# Side-chain swaps in an antibody against CbpM

The target is the chaperone modulatory protein CbpM from Thiomonas: MNAPSNANAAPLVGVVLEEQIDITVDQVCALCRVERTQIVHLVEEGVIDPMQPASAVAQWRFSGEALARARRAVRLQRELELNPAAAALVLDLLDEIAALREALRR

The starting binder is an antibody Fv: VH: QVELVQSGAEVKKPGESLKISCKGSGYTSENLIIGWVRQAPGKGLEWMGEILPHEGTTEYSPSFQGQVTISADKSISTAYLQWSSLKASDTAMYYCARRNRAILYFTYWGQGTLVTVSS VL: DIALTQPASVSGSPGQSITISCTGTSSDTGGYSPVSWYQQHPGKAPKLMIYEDSMRASGVSNRFSGSKSGNTASLTISGLQAEDEADYYCSSYVNSLKIFVFGGGTKLTVL

The predicted pose of the binder on its target:
Amino acid sequence: MNAPSNANAAPLVGVVLEEQIDITVDQVCALCRVERTQIVHLVEEGVIDPMQPASAVAQWRFSGEALARARRAVRLQRELELNPAAAALVLDLLDEIAALREALRR
Amino acid sequence: QVELVQSGAEVKKPGESLKISCKGSGYTSENLIIGWVRQAPGKGLEWMGEILPHEGTTEYSPSFQGQVTISADKSISTAYLQWSSLKASDTAMYYCARRNRAILYFTYWGQGTLVTVSS
Amino acid sequence: DIALTQPASVSGSPGQSITISCTGTSSDTGGYSPVSWYQQHPGKAPKLMIYEDSMRASGVSNRFSGSKSGNTASLTISGLQAEDEADYYCSSYVNSLKIFVFGGGTKLTVL
């Protein structure tokens, strides 16, 4: 119901969603189709981080970037049967590969 | 499976210095916090303090402020607890424990380092 | 001083339920801050059992449950088994001081 913060915007709804800041744990759970404990495990392993440190889980808020990373981690865990620590490592390696490929583009 | 591996047991005399270590495995999180917990023989757990290795920031329990130094070398994923001058009352088991900066509990614990200080 | 008070010991017979209390002395311990519970067998490192007052850690039996009312947190173990014999610690975060506090510990004996 809130008015949009940018009156000129919004032809790209999917991009706007991932740029949101202030996504709750329950929203991450709903969008990833996982239980709260699974999101807590991803935070425990450092796969994703909430925006405010040292707060109770119910008060956690996530960026759209954290949501996108959570979706990738959940997919890896389902498809490869990885525990959260293994999923964190795989995502870090994929980020490094992407960065190296970008550096090599000519 | 995350593992914290602590340095081996130490037998020391009062007045000696000591530095014990806690090495994490396979982890590069910028929000990893390593805490130190003391357990004197037959006694309970006492939180001593913690470090965020990425930033080098520390917090100490008032009971241990000025008594020990907590440090880290993030390039080798290792945190340290050190004394400049040990006392017999420093005889205890010392655990390191890990948490993410965003959570208020300790998910993983090291195996403990027994420090014995006696004449 | 900020403290979490636990009974020194509790006991029960196999199959019974027991409850261990953890009472804070200020609103920063036990009242407003989440409480976690740790189990420690002799010679072993502590193991997280309960976090956020009532959430079971991964792999922890549903015989373990946590709750909190006011400044008192409780750990309940139902269907008591011999392997439950251990020391149990509560812990909480004192936000104003940015420190953690552990309770004094409770030795559980299974008779």

The site combines a helical stretch of the target, including Val40, Val43, Glu44 and Glu45, with a mostly looped segment from Asp49 to Trp60. The antibody's third heavy-chain binding loop, CDR-H3, spans both, with other loops around it. Residues are numbered sequentially along each chain, rather than by an antibody convention. All structures and binding outcomes here come from computation, not measurement.

## Light-chain Ser58Ala

What happens when this CDR-L2 serine loses its hydroxyl?

Predicted binding stays about the same, and the starting design remains the running best. Serine only grazes the target's His41, as does alanine, so the hydroxyl seems to contribute little.

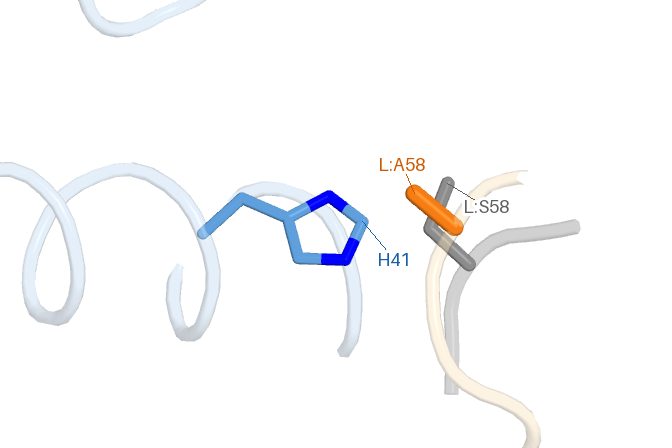
Light-chain Ser58Ala, with the old side chain in gray, the new one in orange and target His41 in blue. Throughout, dashed lines are the polar contacts of just the one model drawn; a bond that most other predictions lack is treated as absent in the text.

## Heavy-chain Leu32Phe

How does an aromatic ring compare with leucine in CDR-H1?

It makes a better predicted binder, which becomes the running best. Leucine has no lasting contact with the target, whereas phenylalanine rests against Glu45 and Gly46. Glycine leaves its backbone exposed, which plausibly suits a flat ring. Heavy-chain Tyr27 also gains packing on target Ala88 and a hydrogen bond to Asp92, while heavy-chain Arg101 leaves target Pro53.

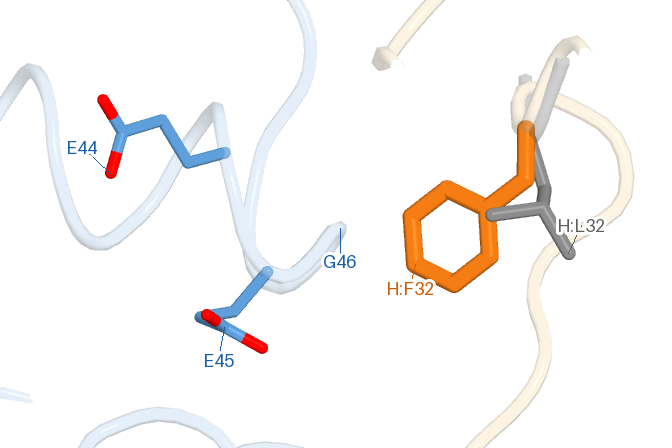
Heavy-chain Leu32Phe beside target Glu44, Glu45 and Gly46.

## Heavy-chain Asn31Met

What does trading an amide for a thioether do at the neighboring position?

The design is a comparable predicted binder, and asparagine stays. Methionine still lies against target Asp49 but lacks asparagine's hydrogen bond to it. Heavy-chain Asn100 also loses its bond to that aspartate, while heavy-chain Arg101 gains a salt bridge there, perhaps offsetting the losses.

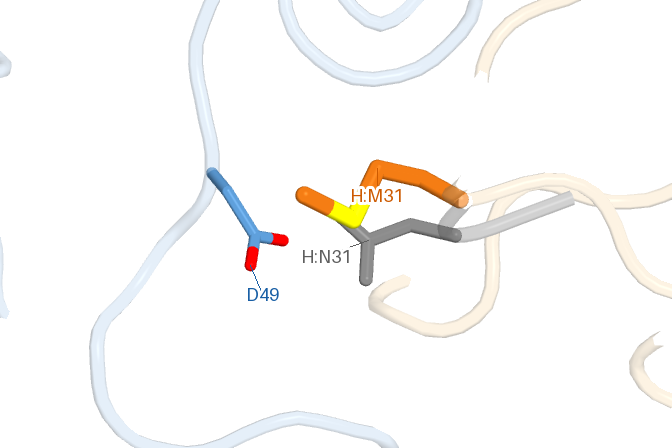
Heavy-chain Asn31Met beside target Asp49.

## Heavy-chain Phe32Trp

How does a larger ring fare at position 32?

Tryptophan gives a poorer predicted binder, so phenylalanine stays. Packing on target Glu45 and Gly46 gives way to glancing contact with them and Glu44, and heavy-chain Tyr27 comes off target Ala88. Taken with leucine, this suggests a spot shaped for a single ring.

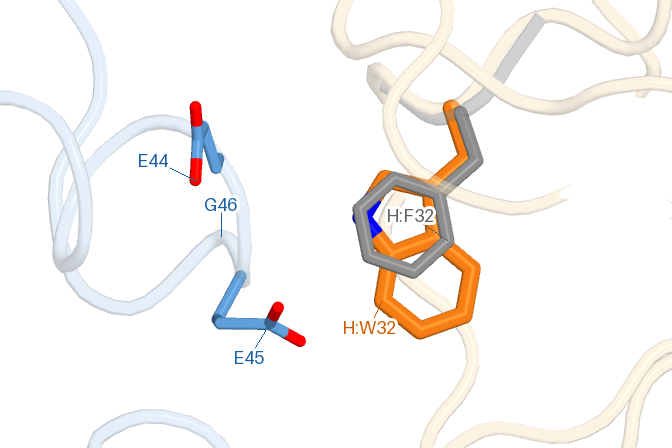
Heavy-chain Phe32Trp with target Glu44, Glu45 and Gly46.

## Heavy-chain Tyr27Asp

What if this CDR-H1 tyrosine becomes a short acid?

The result is a poorer predicted binder and is set aside. Tyrosine lies against the target's helical Ala88, Leu89 and Asp92, and hydrogen-bonds to Asp92. Aspartate holds none of these contacts, probably because it is too short, and its charge may be unwelcome near Asp92.

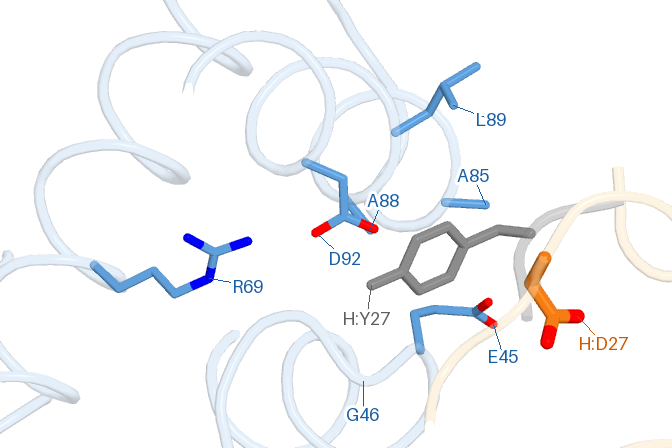
Heavy-chain Tyr27Asp among target residues including Ala85, Ala88, Leu89 and Asp92.

## Heavy-chain Leu104Ile

Does moving a side-chain branch matter in CDR-H3?

Yes, this is a better predicted binder and the new running best. Both isomers pack against target Ala54 and Ser55, but with isoleucine, heavy-chain Ala102 gains a backbone-to-backbone hydrogen bond with Ser55. Branching nearer the main chain may favor a loop shape that allows this pairing.

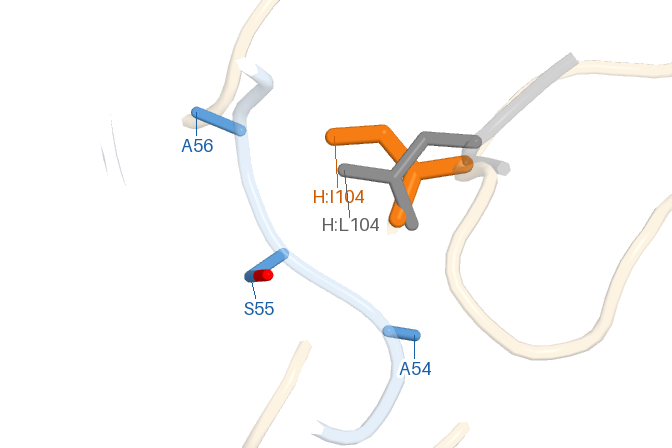
Heavy-chain Leu104Ile beside target Ala54, Ser55 and Ala56.

## Light-chain Asn95Gly

What follows from removing this CDR-L3 side chain altogether?

Little changes in predicted binding, and the swap is not kept. Asparagine hydrogen-bonds to the backbone of target Ala54, while glycine makes no persistent contact. The bond appears dispensable, possibly because water can replace it.

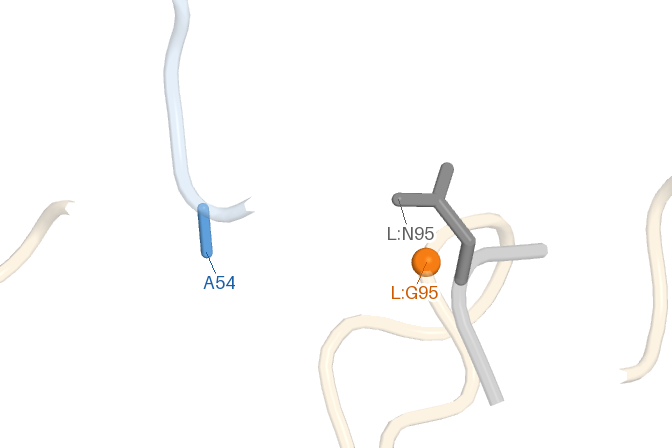
Light-chain Asn95Gly near target Ala54.

## Heavy-chain Arg101Ile

How does a branched hydrocarbon serve in place of this CDR-H3 arginine?

It yields a far poorer predicted binder, and arginine stays. The backbone hydrogen bond with target Ala54 survives and isoleucine adds packing on Pro53, though heavy-chain Asn31 stops packing against target Asp49. These contacts hardly explain so large a drop. Losing a positive charge near an acidic surface may contribute.

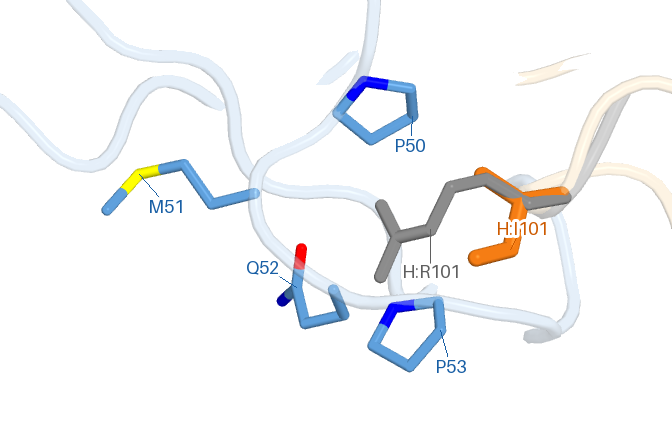
Heavy-chain Arg101Ile alongside target Pro50, Met51, Gln52 and Pro53.

## Light-chain Tyr93Asp

What does a carboxylate do in place of this CDR-L3 ring?

The design is a much poorer predicted binder and is dropped. Tyrosine's packing on target Ala54 is exchanged for a hydrogen bond to Ser55, and light-chain Pro34 and Leu97 gain contacts with the same loop. However, heavy-chain Arg101 and Ala102 lose their backbone bonds to target Ala54 and Ser55, and heavy-chain Ile104 leaves Ala54. The ring may hold the target loop in register with CDR-H3.

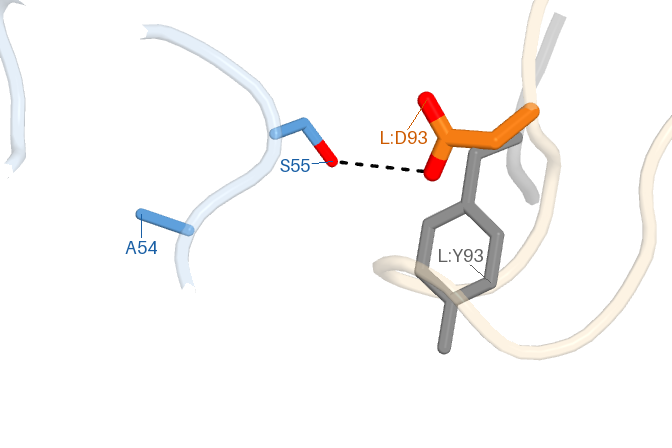
Light-chain Tyr93Asp beside target Ala54 and Ser55.

## Heavy-chain Tyr105Asn

Can a smaller polar residue stand in for this CDR-H3 tyrosine?

Asparagine makes a far poorer predicted binder, so tyrosine remains. The ring packs against target Glu44 and the residue hydrogen-bonds to it, while asparagine apparently cannot reach. Heavy-chain Asn31 and Asn100 also lose contacts with target Asp49, and heavy-chain Phe32 with target Gly46. New contacts, from heavy-chain Thr107 to target Glu44 and from light-chain Met55 to target Arg36 and Thr37, do not compensate.

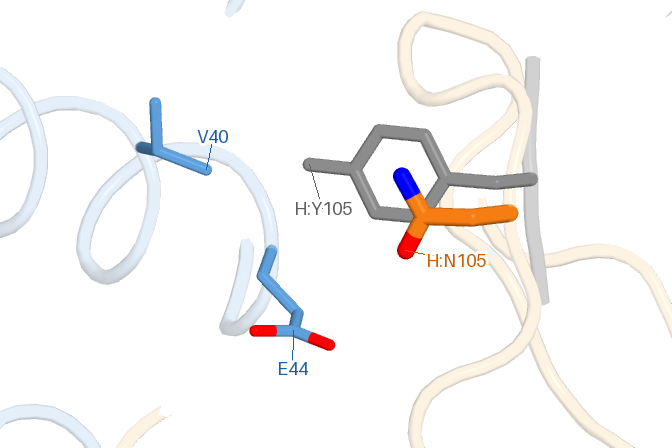
Heavy-chain Tyr105Asn with target Val40 and Glu44.

## Heavy-chain Ile104Pro

What is the effect of constraining position 104 with proline?

A poorer predicted binder results, and isoleucine is retained. Proline only brushes target Ala54 and Ser55, where isoleucine packs, and heavy-chain Tyr27 loses target Leu89. With its side chain tied back to the backbone, proline probably lacks the reach of either leucine or isoleucine.

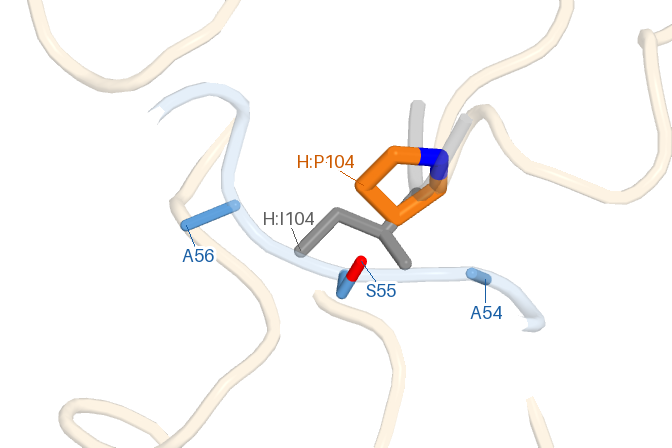
Heavy-chain Ile104Pro beside target Ala54, Ser55 and Ala56.

## Light-chain Pro34Lys

How does CDR-L1 respond to a long, charged residue in place of proline?

The variant is a similar predicted binder, leaving the running best unchanged. Both residues sit against target Ala56, so lysine's methylene groups may supply what proline's ring does.

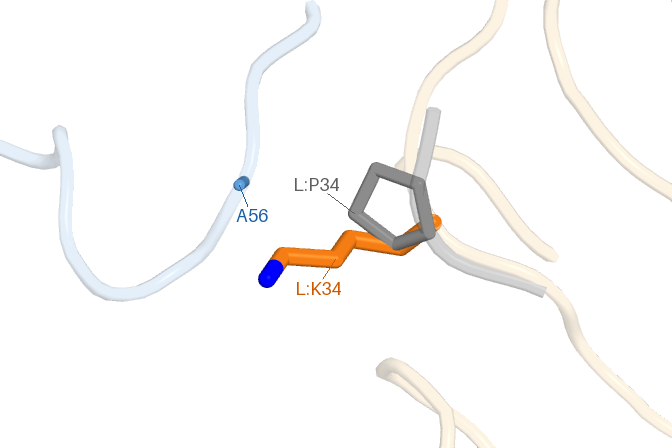
Light-chain Pro34Lys next to target Ala56.

## Light-chain Glu52Met

What if this CDR-L2 acid becomes a nonpolar residue of similar length?

This trial gives a poorer predicted binder, and glutamate stays. Glutamate packs against target Ala56 and Val57 and hydrogen-bonds to the Val57 backbone, whereas methionine keeps only the Val57 packing. The backbones of heavy-chain Arg101 and Ala102 also lose their bonds to target Ala54, Ser55 and Trp60, suggesting that the carboxylate helps position this segment.

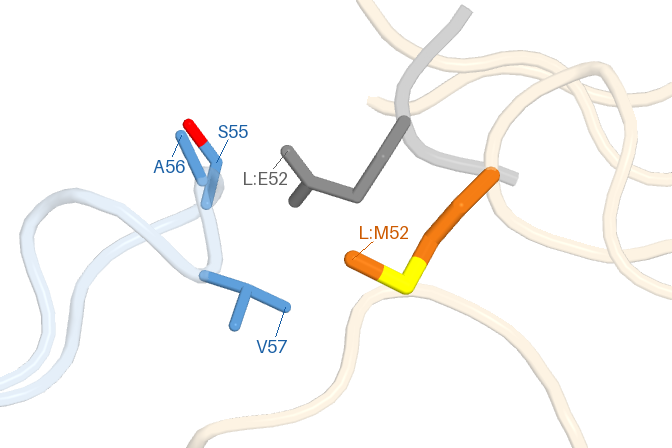
Light-chain Glu52Met with target Ser55, Ala56 and Val57.

## Light-chain Tyr51Val

What comes of shrinking this framework tyrosine to valine?

The design is a better predicted binder and takes over as the running best. Tyrosine leans on target Val40, while valine has no stable contact of its own. Instead, light-chain Met55 now settles against target Arg36, Thr37 and Val40. Removing the ring may make room for the flexible methionine to fit along the helix.

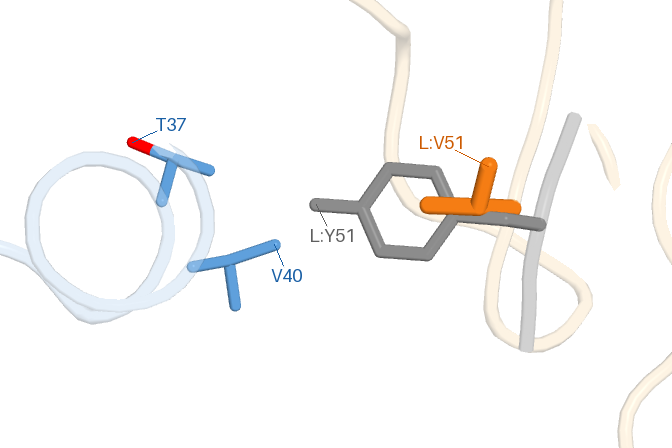
Light-chain Tyr51Val near target Thr37 and Val40.

## Heavy-chain Ala102Ser

Does adding a hydroxyl to this CDR-H3 alanine change anything?

Predicted binding is about level, so alanine stays. Both residues touch target Pro50. Serine hydrogen-bonds to the backbone of target Gln52 in place of alanine's backbone bond with Ser55, and heavy-chain Asn31 loses its packing on target Asp49. The changes seem to cancel.

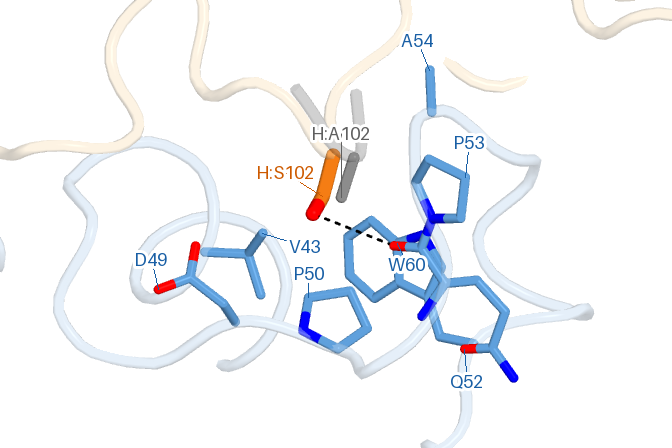
Heavy-chain Ala102Ser among target residues including Asp49, Pro50, Gln52 and Trp60.

## Light-chain Thr29Ile

How does a more hydrophobic residue fare here in CDR-L1?

It is neither a better nor a poorer predicted binder, and threonine is kept. Neither side chain engages the target consistently, which likely explains the indifference.

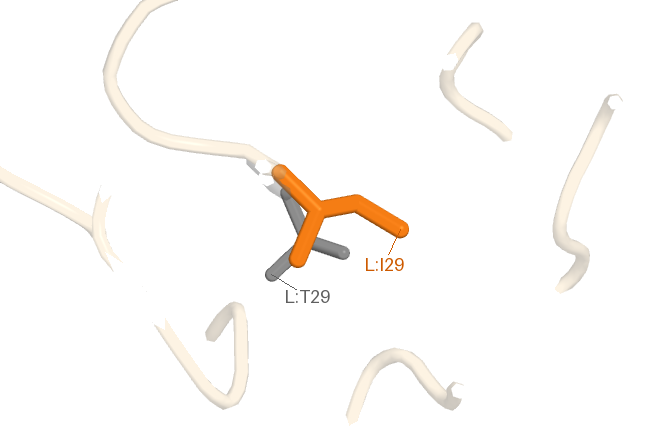
Light-chain Thr29Ile, with no target residue near enough to draw.

## Light-chain Ser54Thr

What does an extra methyl group do at this CDR-L2 position?

Predicted binding is much the same, and the running best stands. Like serine, threonine forms no lasting target contact, so the methyl presumably has little to act on.

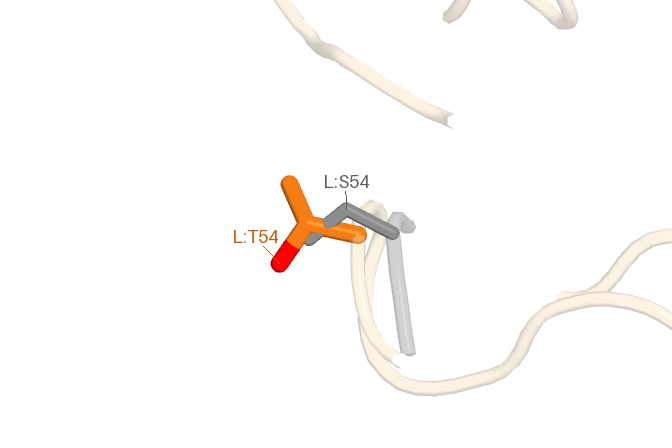
Light-chain Ser54Thr, with no target residue within drawing range.

## Light-chain Ser58Thr

And what does the same swap do at position 58?

It gives a roughly equal predicted binder and is not carried forward. Threonine hydrogen-bonds to target His41, which serine only skims. Since serine, alanine and threonine fare alike, this contact seems to carry little weight.

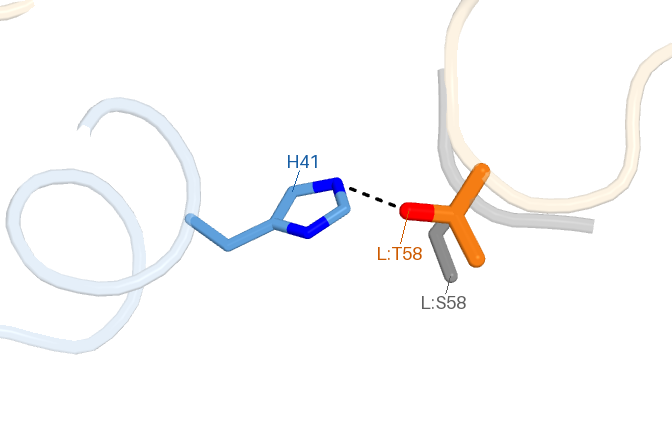
Light-chain Ser58Thr beside target His41.

## Heavy-chain Leu32Phe + heavy-chain Leu104Ile + light-chain Tyr51Val

The overall best design carries these three swaps: VH: QVELVQSGAEVKKPGESLKISCKGSGYTSENFIIGWVRQAPGKGLEWMGEILPHEGTTEYSPSFQGQVTISADKSISTAYLQWSSLKASDTAMYYCARRNRAIIYFTYWGQGTLVTVSS VL: DIALTQPASVSGSPGQSITISCTGTSSDTGGYSPVSWYQQHPGKAPKLMIVEDSMRASGVSNRFSGSKSGNTASLTISGLQAEDEADYYCSSYVNSLKIFVFGGGTKLTVL

It is a far better predicted binder than the starting antibody, and its interface is modelled with confidence.

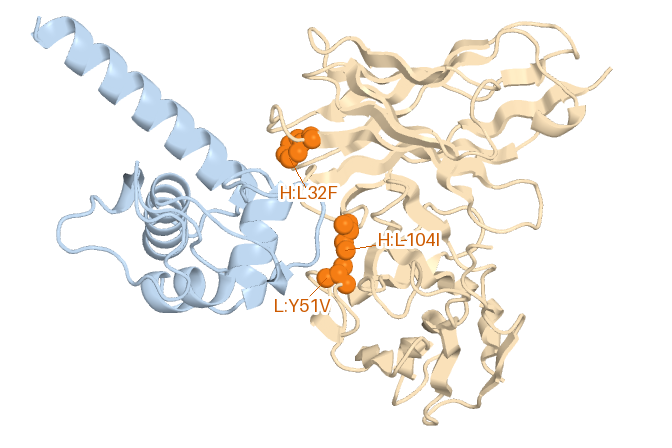
The whole final complex, with the target in pale blue, the binder in pale orange and the side chains that differ from the start as orange spheres.

## What this target wants from a binder

On the target's helices, the predictions favor well-fitted aromatic rings from the heavy chain: Tyr105 on target Glu44, Phe32 on Glu45 and the adjoining Gly46, and Tyr27 on Ala88, Leu89 and Asp92. Both tyrosines combine packing with a hydrogen bond to an acid. At light-chain position 51 they instead favor valine over tyrosine, apparently because it lets light-chain Met55 reach the target.

Along target Ala54 to Val57, they favor backbone pairing with heavy-chain Arg101 and Ala102, supported by branched heavy-chain Ile104, aromatic light-chain Tyr93 and the carboxylate of light-chain Glu52. Arginine is strongly preferred to isoleucine at heavy-chain 101, perhaps for its charge.

The predictions argue against short polar replacements for heavy-chain Tyr27, heavy-chain Tyr105 or light-chain Tyr93, as well as tryptophan at heavy-chain 32, proline at heavy-chain 104 and methionine at light-chain 52. They tolerate the swaps tried at heavy-chain 31 and 102 and at light-chain 29, 34, 54, 58 and 95. An added hydrogen bond alone does not ensure better predicted binding, and each favored swap comes with new contacts made by another antibody residue.